The starting design was a nanobody modelled against a surface-adhesin E family protein from Novosphingobium sp. Both chains are numbered sequentially, without an antibody numbering scheme. All structures and effects described here came from computational prediction and might not match real binding.

Target sequence: MRIIKILAAAAVLQLCLAQPALADEPNWVRVTNSDNGESEHWIDSTSLKRKGDLVSYRERAEINDSDTDWASVIAFSQINCKTSMVHPVQLNITYTNGKSETVDNPDPEDWNAIEPDSVGSDIRDYVCKS

Starting nanobody: EVQLVESGGGQVETGGSLRLSCQASGSTSFIDSMAWFRQRPGKEREFVATIKIGSGSTTYGSSVKGRFTISRDNAKSTVYLQMNSLKPEDTAVYYCYAKYLYLESWGQGTQVTVSS

In silico complex, binder last:
Amino acid sequence: MRIIKILAAAAVLQLCLAQPALADEPNWVRVTNSDNGESEHWIDSTSLKRKGDLVSYRERAEINDSDTDWASVIAFSQINCKTSMVHPVQLNITYTNGKSETVDNPDPEDWNAIEPDSVGSDIRDYVCKS
Amino acid sequence: EVQLVESGGGQVETGGSLRLSCQASGSTSFIDSMAWFRQRPGKEREFVATIKIGSGSTTYGSSVKGRFTISRDNAKSTVYLQMNSLKPEDTAVYYCYAKYLYLESWGQGTQVTVSS
């Protein structure tokens, strides 16, 4: 009885290797700006996960636009590189007053067409290259 | 995606009032702002009013300021445009617009006709 629990405890302690430097540090690559220059769009190149035609990734928008309360957004998104459709999964919004909130997409079928010559198409071109 | 459906358009006499509604459905929790645009006969589409969903802050086009009011009901994912003191030059197709991330959605439009 104690031998099994001691071995399980030792295994748990040995598995605590996930605490140190394995925290995913993002590598933000600037991909594009909006046409009016009021937003900058970045991709975390370390976050790219590919499964067939689907790429999941973390993106960041930095917003300097007096017509919105959003100052920045980190989004977890998926692109279908075959269909050029994007599915935003979750947004972490930082408001201009410094407050933040996380909003989940309740619709797993929320796919949006990516317009040509857009921020979305530049993001697609980046994440779908590999 | 966000789908937008306008209602409340129609014909009204000069000096009258109309209230437009725009109901959003789909991924509405992602919406940053909603707005009204209009396209008058022979003109390009122009800005009318916007509301920030978070703060409720509003901005108006100069030709409608003081006469039109944009408002929202977040519980119903709906924005309204109250149009008072209507003029013949307000005759247009009115479009609802929503912005979310770098994506945008437009409604089909609703006709407003202001007769003399």
């Amino acid at each position: 009885m104690r031998i099994i629990k001691i071995l399980a405890a030792a295994a748990v302690l040995q598995l605590c290797l996930a605490q140190p430097a394995l925290a995913d540090e993002p590598n933000w690559v600037r991909v594009t700006n909006s046409d009016n220059g009021e937003s900058e769009h970045w991709i975390d190149s370390t976050s790219l996960k590919r499964k067939g035609d689907l790429v999941s990734y973390r993106e960041r928008a930095e917003i300097n636009d007096s017509d919105t309360d959003w100052a920045s957004v980190i989004a977890f998104s998926q692109i279908n590189c075959k269909t050029s459709m994007v599915h935003p999964v979750q947004l972490n919004i930082t408001y201009t007053n410094g407050k933040s909130e996380t909003v989940d997409n309740p619709d797993p079928e929320d796919w949006n067409a990516i317009e040509p010559d857009s921020v979305g198409s530049d993001i697609r071109d980046y994440v779908c290259k590999s | 995606e966000v789908q937008l459906v306008e209602s409340g358009g129609g014909q009204v006499e000069t000096g009258g009032s109309l209230r437009l509604s725009c109901q959003a459905s789909g991924s509405t929790s992602f919406i940053d702002s909603m707005a009204w645009f209009r396209q008058r006969p022979g003109k390009e589409r122009e800005f009318v009013a916007t509301i920030k969903i978070g703060s409720g802050s509003t901005t108006y086009g100069s030709s409608v300021k003081g006469r039109f009011t944009i408002s929202r009901d977040n519980a119903k994912s709906t924005v309204y445009l109250q149009m008072n003191s209507l003029k013949p030059e307000d005759t247009a197709v009115y479009y609802c617009y929503a912005k979310y991330l770098y994506l945008e959605s437009w409604g089909q439009g609703t006709q407003v006709t202001v007769s003399s």

In CDR1, F30 lay against target P88, L91, V103, D104 and N105, while S27 hydrogen-bonded to target N105 and D110. In CDR2, K52 and S55 engaged the target's acidic loop around D69. From CDR3, Y102 reached target H41 and the helical residues V119, G120 and I123, and L103 rested on target V86 and N112. Each mutant was compared with the parent sequence, meaning the best design at that point, and its mutations were kept only if it did better.

The mutant F30→V with S55→D was predicted to be damaging and had no reliable pose. Valine offered less surface than the ring that had covered target P88 and L91, and aspartate put a negative charge beside target D69. Either could have been responsible.

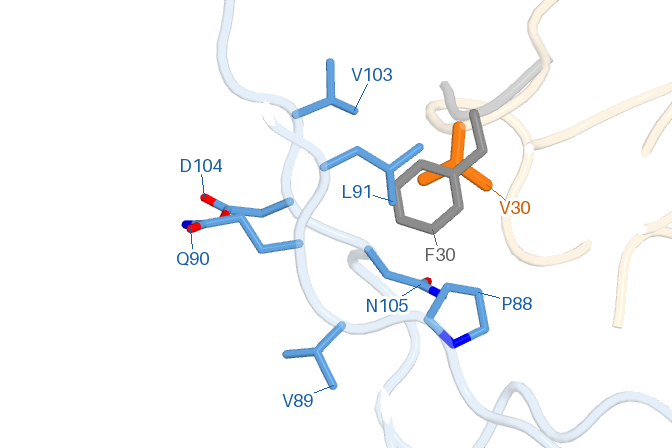
F30→V near target P88, L91 and V103, with the old side chain in gray, the new one in orange and target residues in blue. These views use one predicted model apiece and draw its polar contacts as dashes; the text goes by what most predictions agree on, which may be fewer bonds.

Combining D32→S with L101→S was also damaging in the prediction. D32 had hydrogen-bonded to target T68 and leaned on W70, while L101 had touched target V73. The mutant could not be placed with confidence, leaving the two effects unresolved.

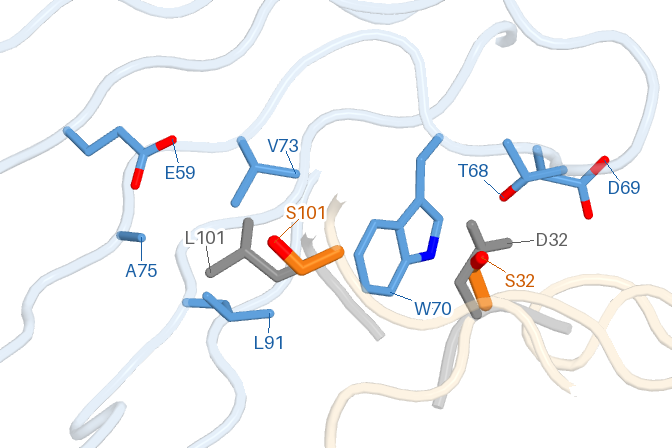
L101→S and D32→S, with target T68, W70, V73 and L91.

D32→Y with S55→P was predicted to be damaging, with an uncertain pose. Proline has neither a hydroxyl nor a backbone NH, so it probably could not reproduce serine's bonds to target D69. Tyrosine may also have crowded target T68 and W70.

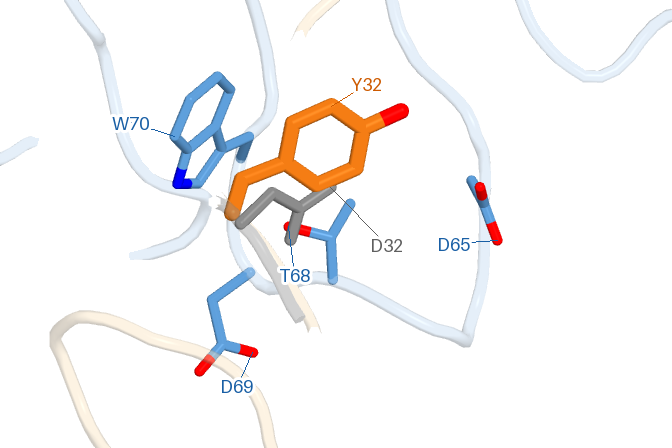
D32→Y beside target D65, T68, D69 and W70.

On its own, S55→H was expected to be damaging, and no dependable pose emerged. Serine had bonded to target D69 through both backbone and side chain, an arrangement that a bulkier ring presumably could not maintain.

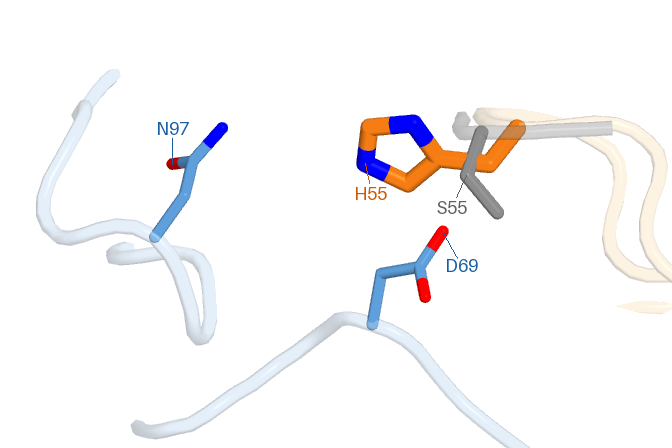
S55→H with target D69 and N97.

For K52→R with L103→R, the predicted effect was damaging and the placement unreliable. K52 had run along target S66 to D69, forming a salt bridge with the latter, and arginine kept the charge but changed the shape. The other arginine brought a charge to a largely nonpolar contact with target V86.

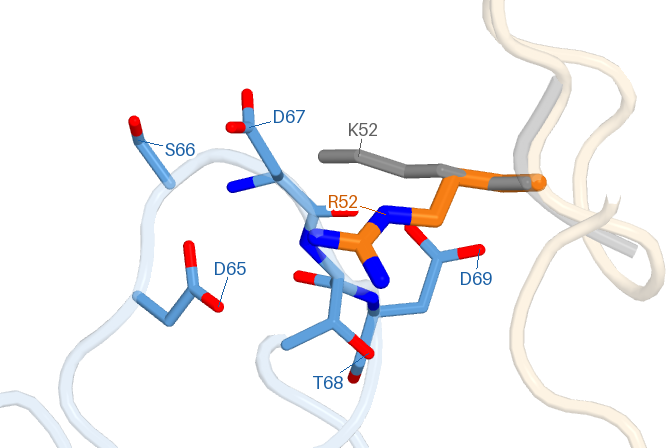
K52→R, overlaid on the earlier design's pose, with target residues D65 to D69.

The CDR2 pair I53→D and G54→L was predicted to be advantageous and became the parent sequence. Glycine had only grazed target D69, whereas L54 made a backbone hydrogen bond to it and packed against both D69 and Y95. D53 only brushed target D69, where isoleucine had made no lasting contact, so leucine seemed the likelier contributor, although it was not tested alone.

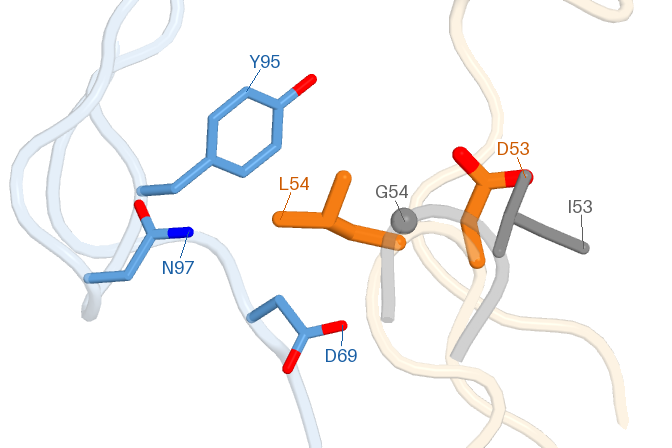
G54→L and I53→D near target D69, Y95 and N97.

D53→H was predicted to be tolerated, with essentially no change, and the parent sequence was retained. Histidine gave up the faint contact with target D69, suggesting that this position contributed little directly.

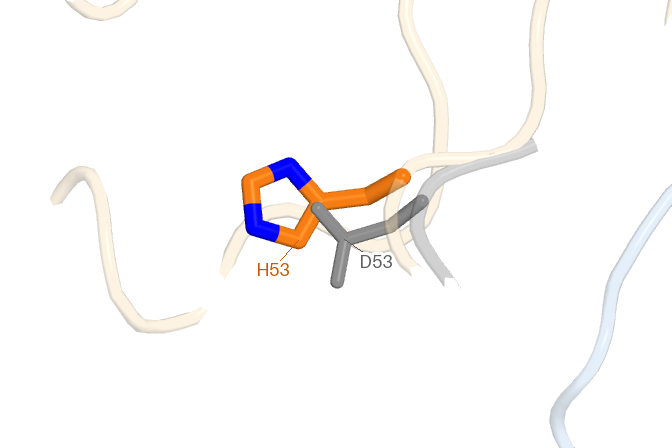
D53→H, with no target residue close enough to be drawn.

F30→T together with S55→R was predicted to be severely damaging, leaving no credible pose. Threonine put a small polar group on the target's hydrophobic P88 and L91 patch. Arginine complemented the charge of target D69 but may have been too long to replace serine.

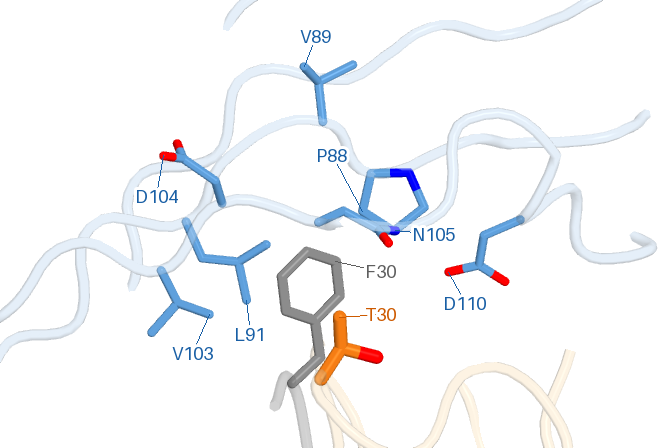
F30→T with target P88, L91, V103 and N105.

An advantageous effect was predicted for S33→K with L103→F, and both were carried forward. Serine had scarcely reached target D67, but K33 lay against it and formed a salt bridge with target D65, which binder K99 relinquished. F103 kept leucine's partners, target V86 and N112, perhaps covering them more fully. Elsewhere, the backbone of binder E1 gained a hydrogen bond to target N112, and binder L101 left target V73. The benefit could not be assigned to either mutation.

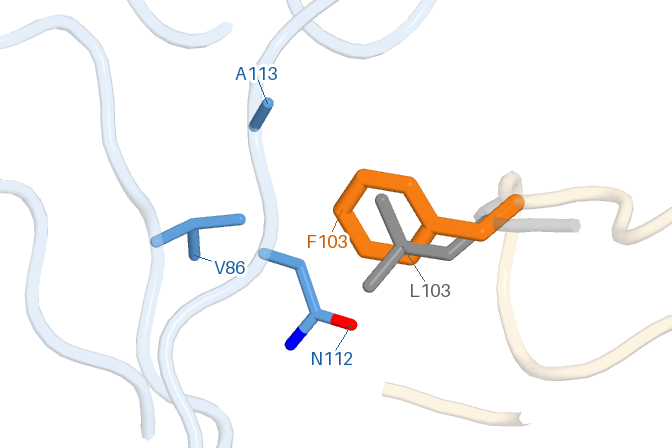
L103→F beside target V86, N112 and A113.

The pairing of F30→I and L101→R was highly damaging in the model, and no pose could be trusted. In the parent sequence, both residues packed on target P88 and L91. Removing a ring and adding a charge may have disrupted this shared hydrophobic cluster.

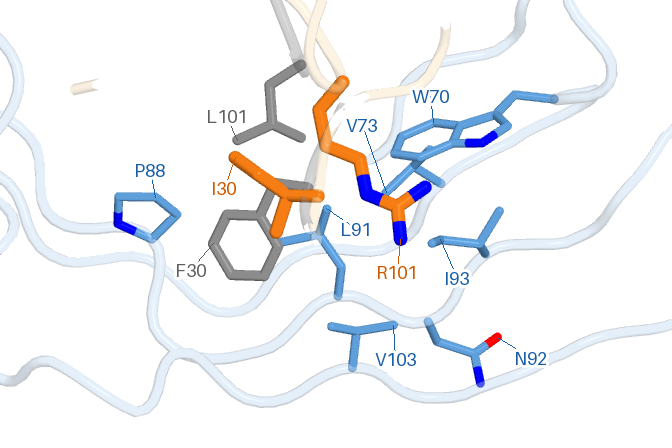
F30→I and L101→R, overlaid on the earlier design's pose, with target W70, P88, L91 and V103.

The single mutation S55→A was predicted to be damaging. Alanine lost the side-chain and backbone hydrogen bonds to target D69 and remained only in marginal contact. Small size was therefore insufficient, and the hydroxyl appeared to hold this part of CDR2 in place.

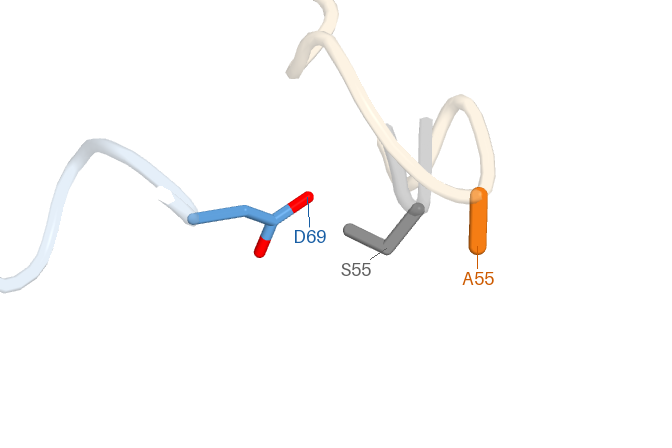
S55→A next to target D69.

D32→F with T50→R was computed to be damaging. D32, which by then only touched target W70, gave way to a phenylalanine that also packed on T68 and bonded to it through the backbone. R50 added a salt bridge to threonine's existing contact with target D67. These gains did not explain the outcome, though two large side chains may have strained the fit.

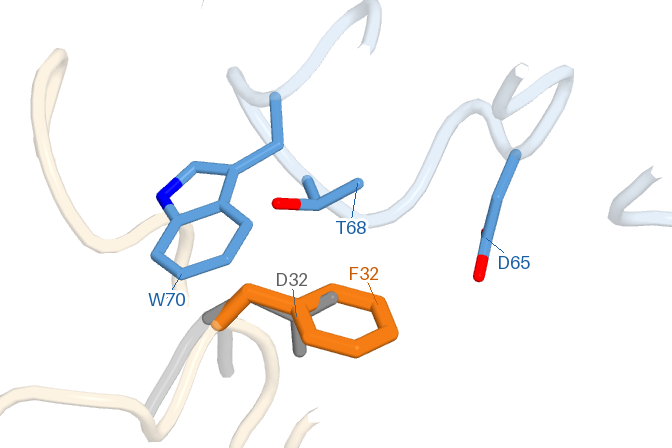
D32→F with target D65, T68 and W70.

The prediction for Y102→S was damaging. Tyrosine had spanned target H41, V119, G120 and I123, whereas serine reached only V119. The ring's broad packing against the target helix was the probable loss.

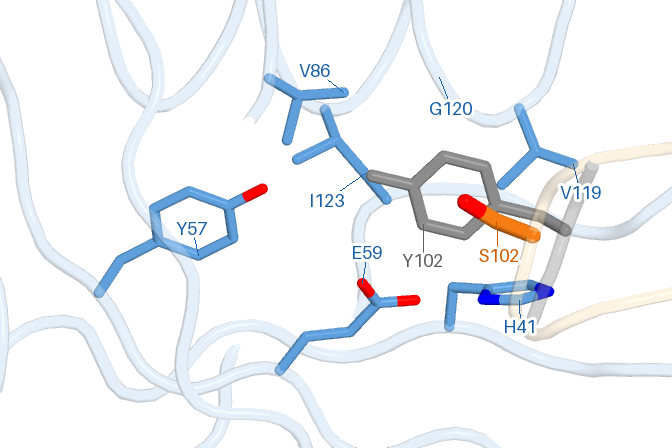
Y102→S among target H41, V119, G120 and I123.

Made alone, D32→S was predicted to be advantageous and entered the parent sequence. Serine kept the contact with target W70 and added a backbone hydrogen bond to T68. Phenylalanine had made that bond too, so a small, uncharged side chain beside the acidic loop may have mattered as well. The earlier setback with D32→S might thus have come from L101→S, although the parent sequence had since changed.

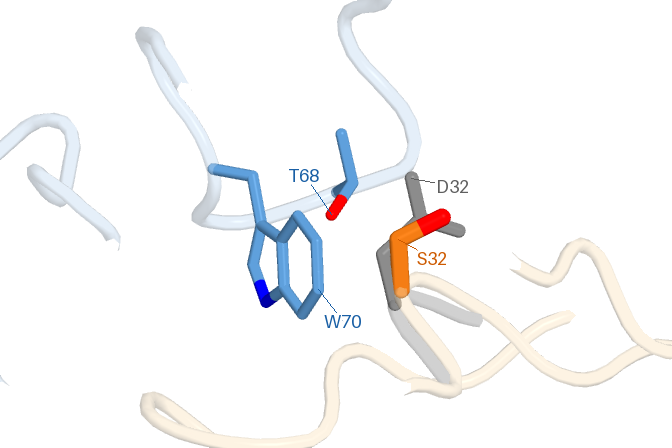
D32→S beside target T68 and W70.

G56→N with Y102→A was expected to be damaging. Neither glycine nor asparagine engaged the target steadily, while A102 retained only target V119. The resemblance to Y102→S pointed to the missing ring.

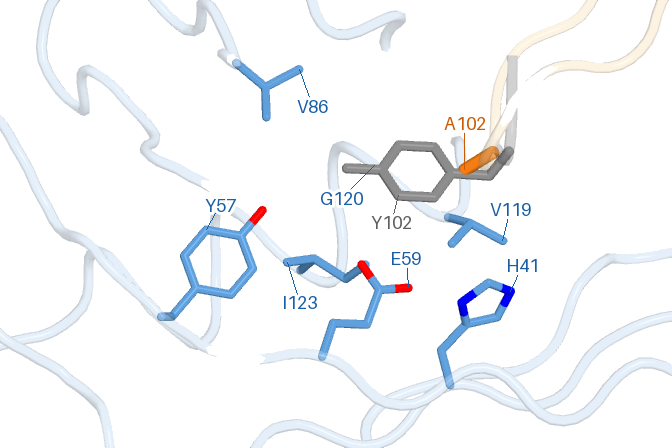
Y102→A with target H41, V119, G120 and I123.

Making Y100→D and Y102→K together was predicted to be severely damaging. D100 lost tyrosine's hydrogen bond to target N112. K102 formed a salt bridge with target E59 and still touched V119, but abandoned H41, G120 and I123. Neither that ion pair nor the return of binder L101 to target V73 appeared to compensate for the two tyrosines.

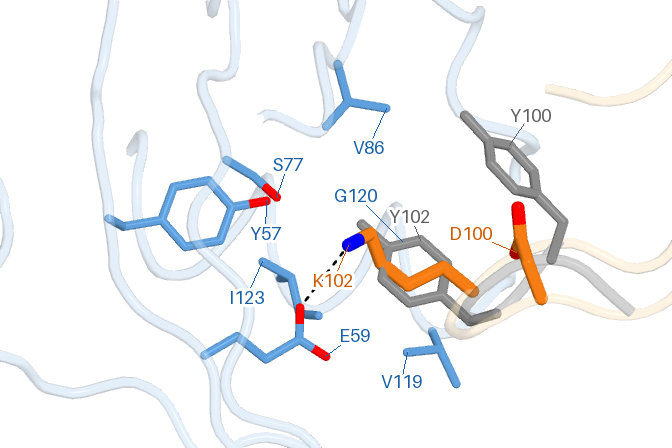
Y102→K and Y100→D with target E59, V86, V119 and I123.

S29→D with S57→G was advantageous in the prediction, and both were adopted. Serine 29 had only skimmed target W70 and V103, whereas D29 packed on V103. Position 57 made no sustained contact before or after, but nearby binder T59 gained a hydrogen bond to target D67. Glycine may have let CDR2 settle differently, though the two contributions were not separated.

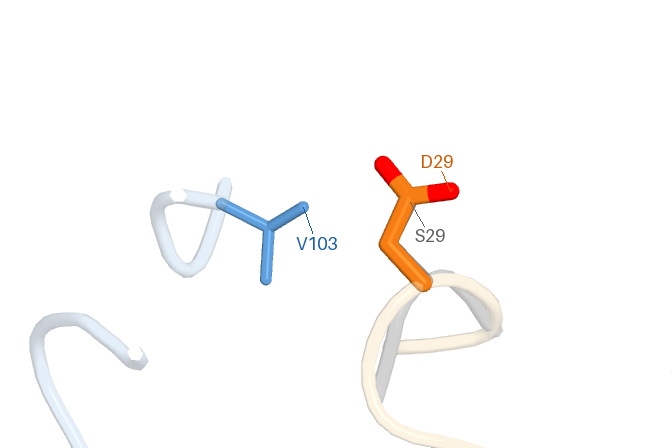
S29→D beside target V103.

F30→M with F103→A was predicted to be damaging and was not kept. Methionine preserved most of the ring's partners but lost target D104, and alanine no longer reached target V86 or N112. Binder L101 also slipped off target P88, while binder Y102 gained contact with target E59. Reduced hydrophobic coverage at either site was a plausible cause.

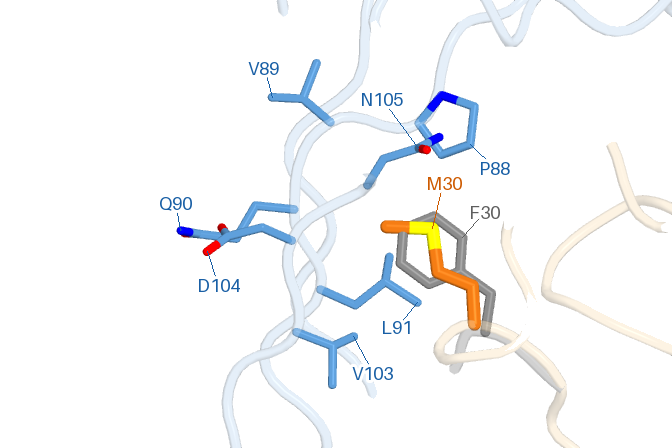
F30→M with target P88, L91, V103, D104 and N105.

The best design carried S29→D, D32→S, S33→K, I53→D, G54→L, S57→G and L103→F. It was predicted to be far better than the starting nanobody, with a confidently modelled interface.

Best sequence: EVQLVESGGGQVETGGSLRLSCQASGSTDFISKMAWFRQRPGKEREFVATIKDLSGGTTYGSSVKGRFTISRDNAKSTVYLQMNSLKPEDTAVYYCYAKYLYFESWGQGTQVTVSS

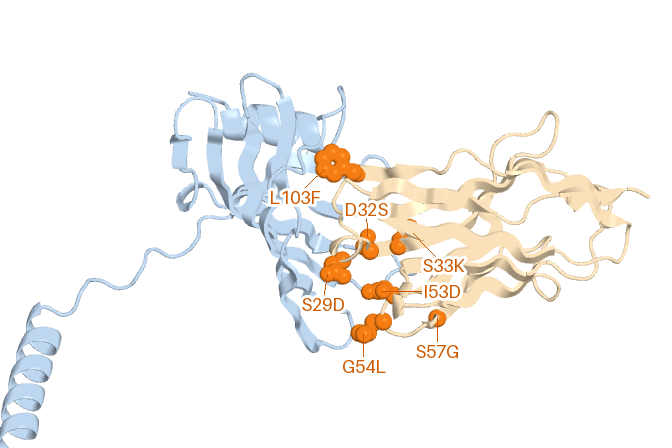
The whole complex, with the target in pale blue, the binder in pale orange and side chains that differ from the start as orange spheres.

Overall, the predictions favored large aromatic or hydrophobic side chains on the target's strands and helix. The clearest case was Y102, against target H41, V119, G120 and I123. F30 and L101 covered target P88 and L91, and F103 covered V86 and N112. Every mutant that shrank these residues or gave them a charge fared worse, although only position 102 was changed alone. Binder E1 and S27 supplied hydrogen bonds at the edge, around target D110.

At the target's acidic loop, the predictions favored well-placed hydrogen bonds and lysines: serine at binder positions 32 and 55 for target T68 and D69, K33 and K52 along D65 to D69, and L54 reaching from D69 to Y95. Position 53 accepted either aspartate or histidine. The changes to avoid were replacing S55, removing the ring at 102 and, less certainly, placing bulky residues at 32 or arginines around the loop. An added salt bridge did not by itself ensure a better predicted design.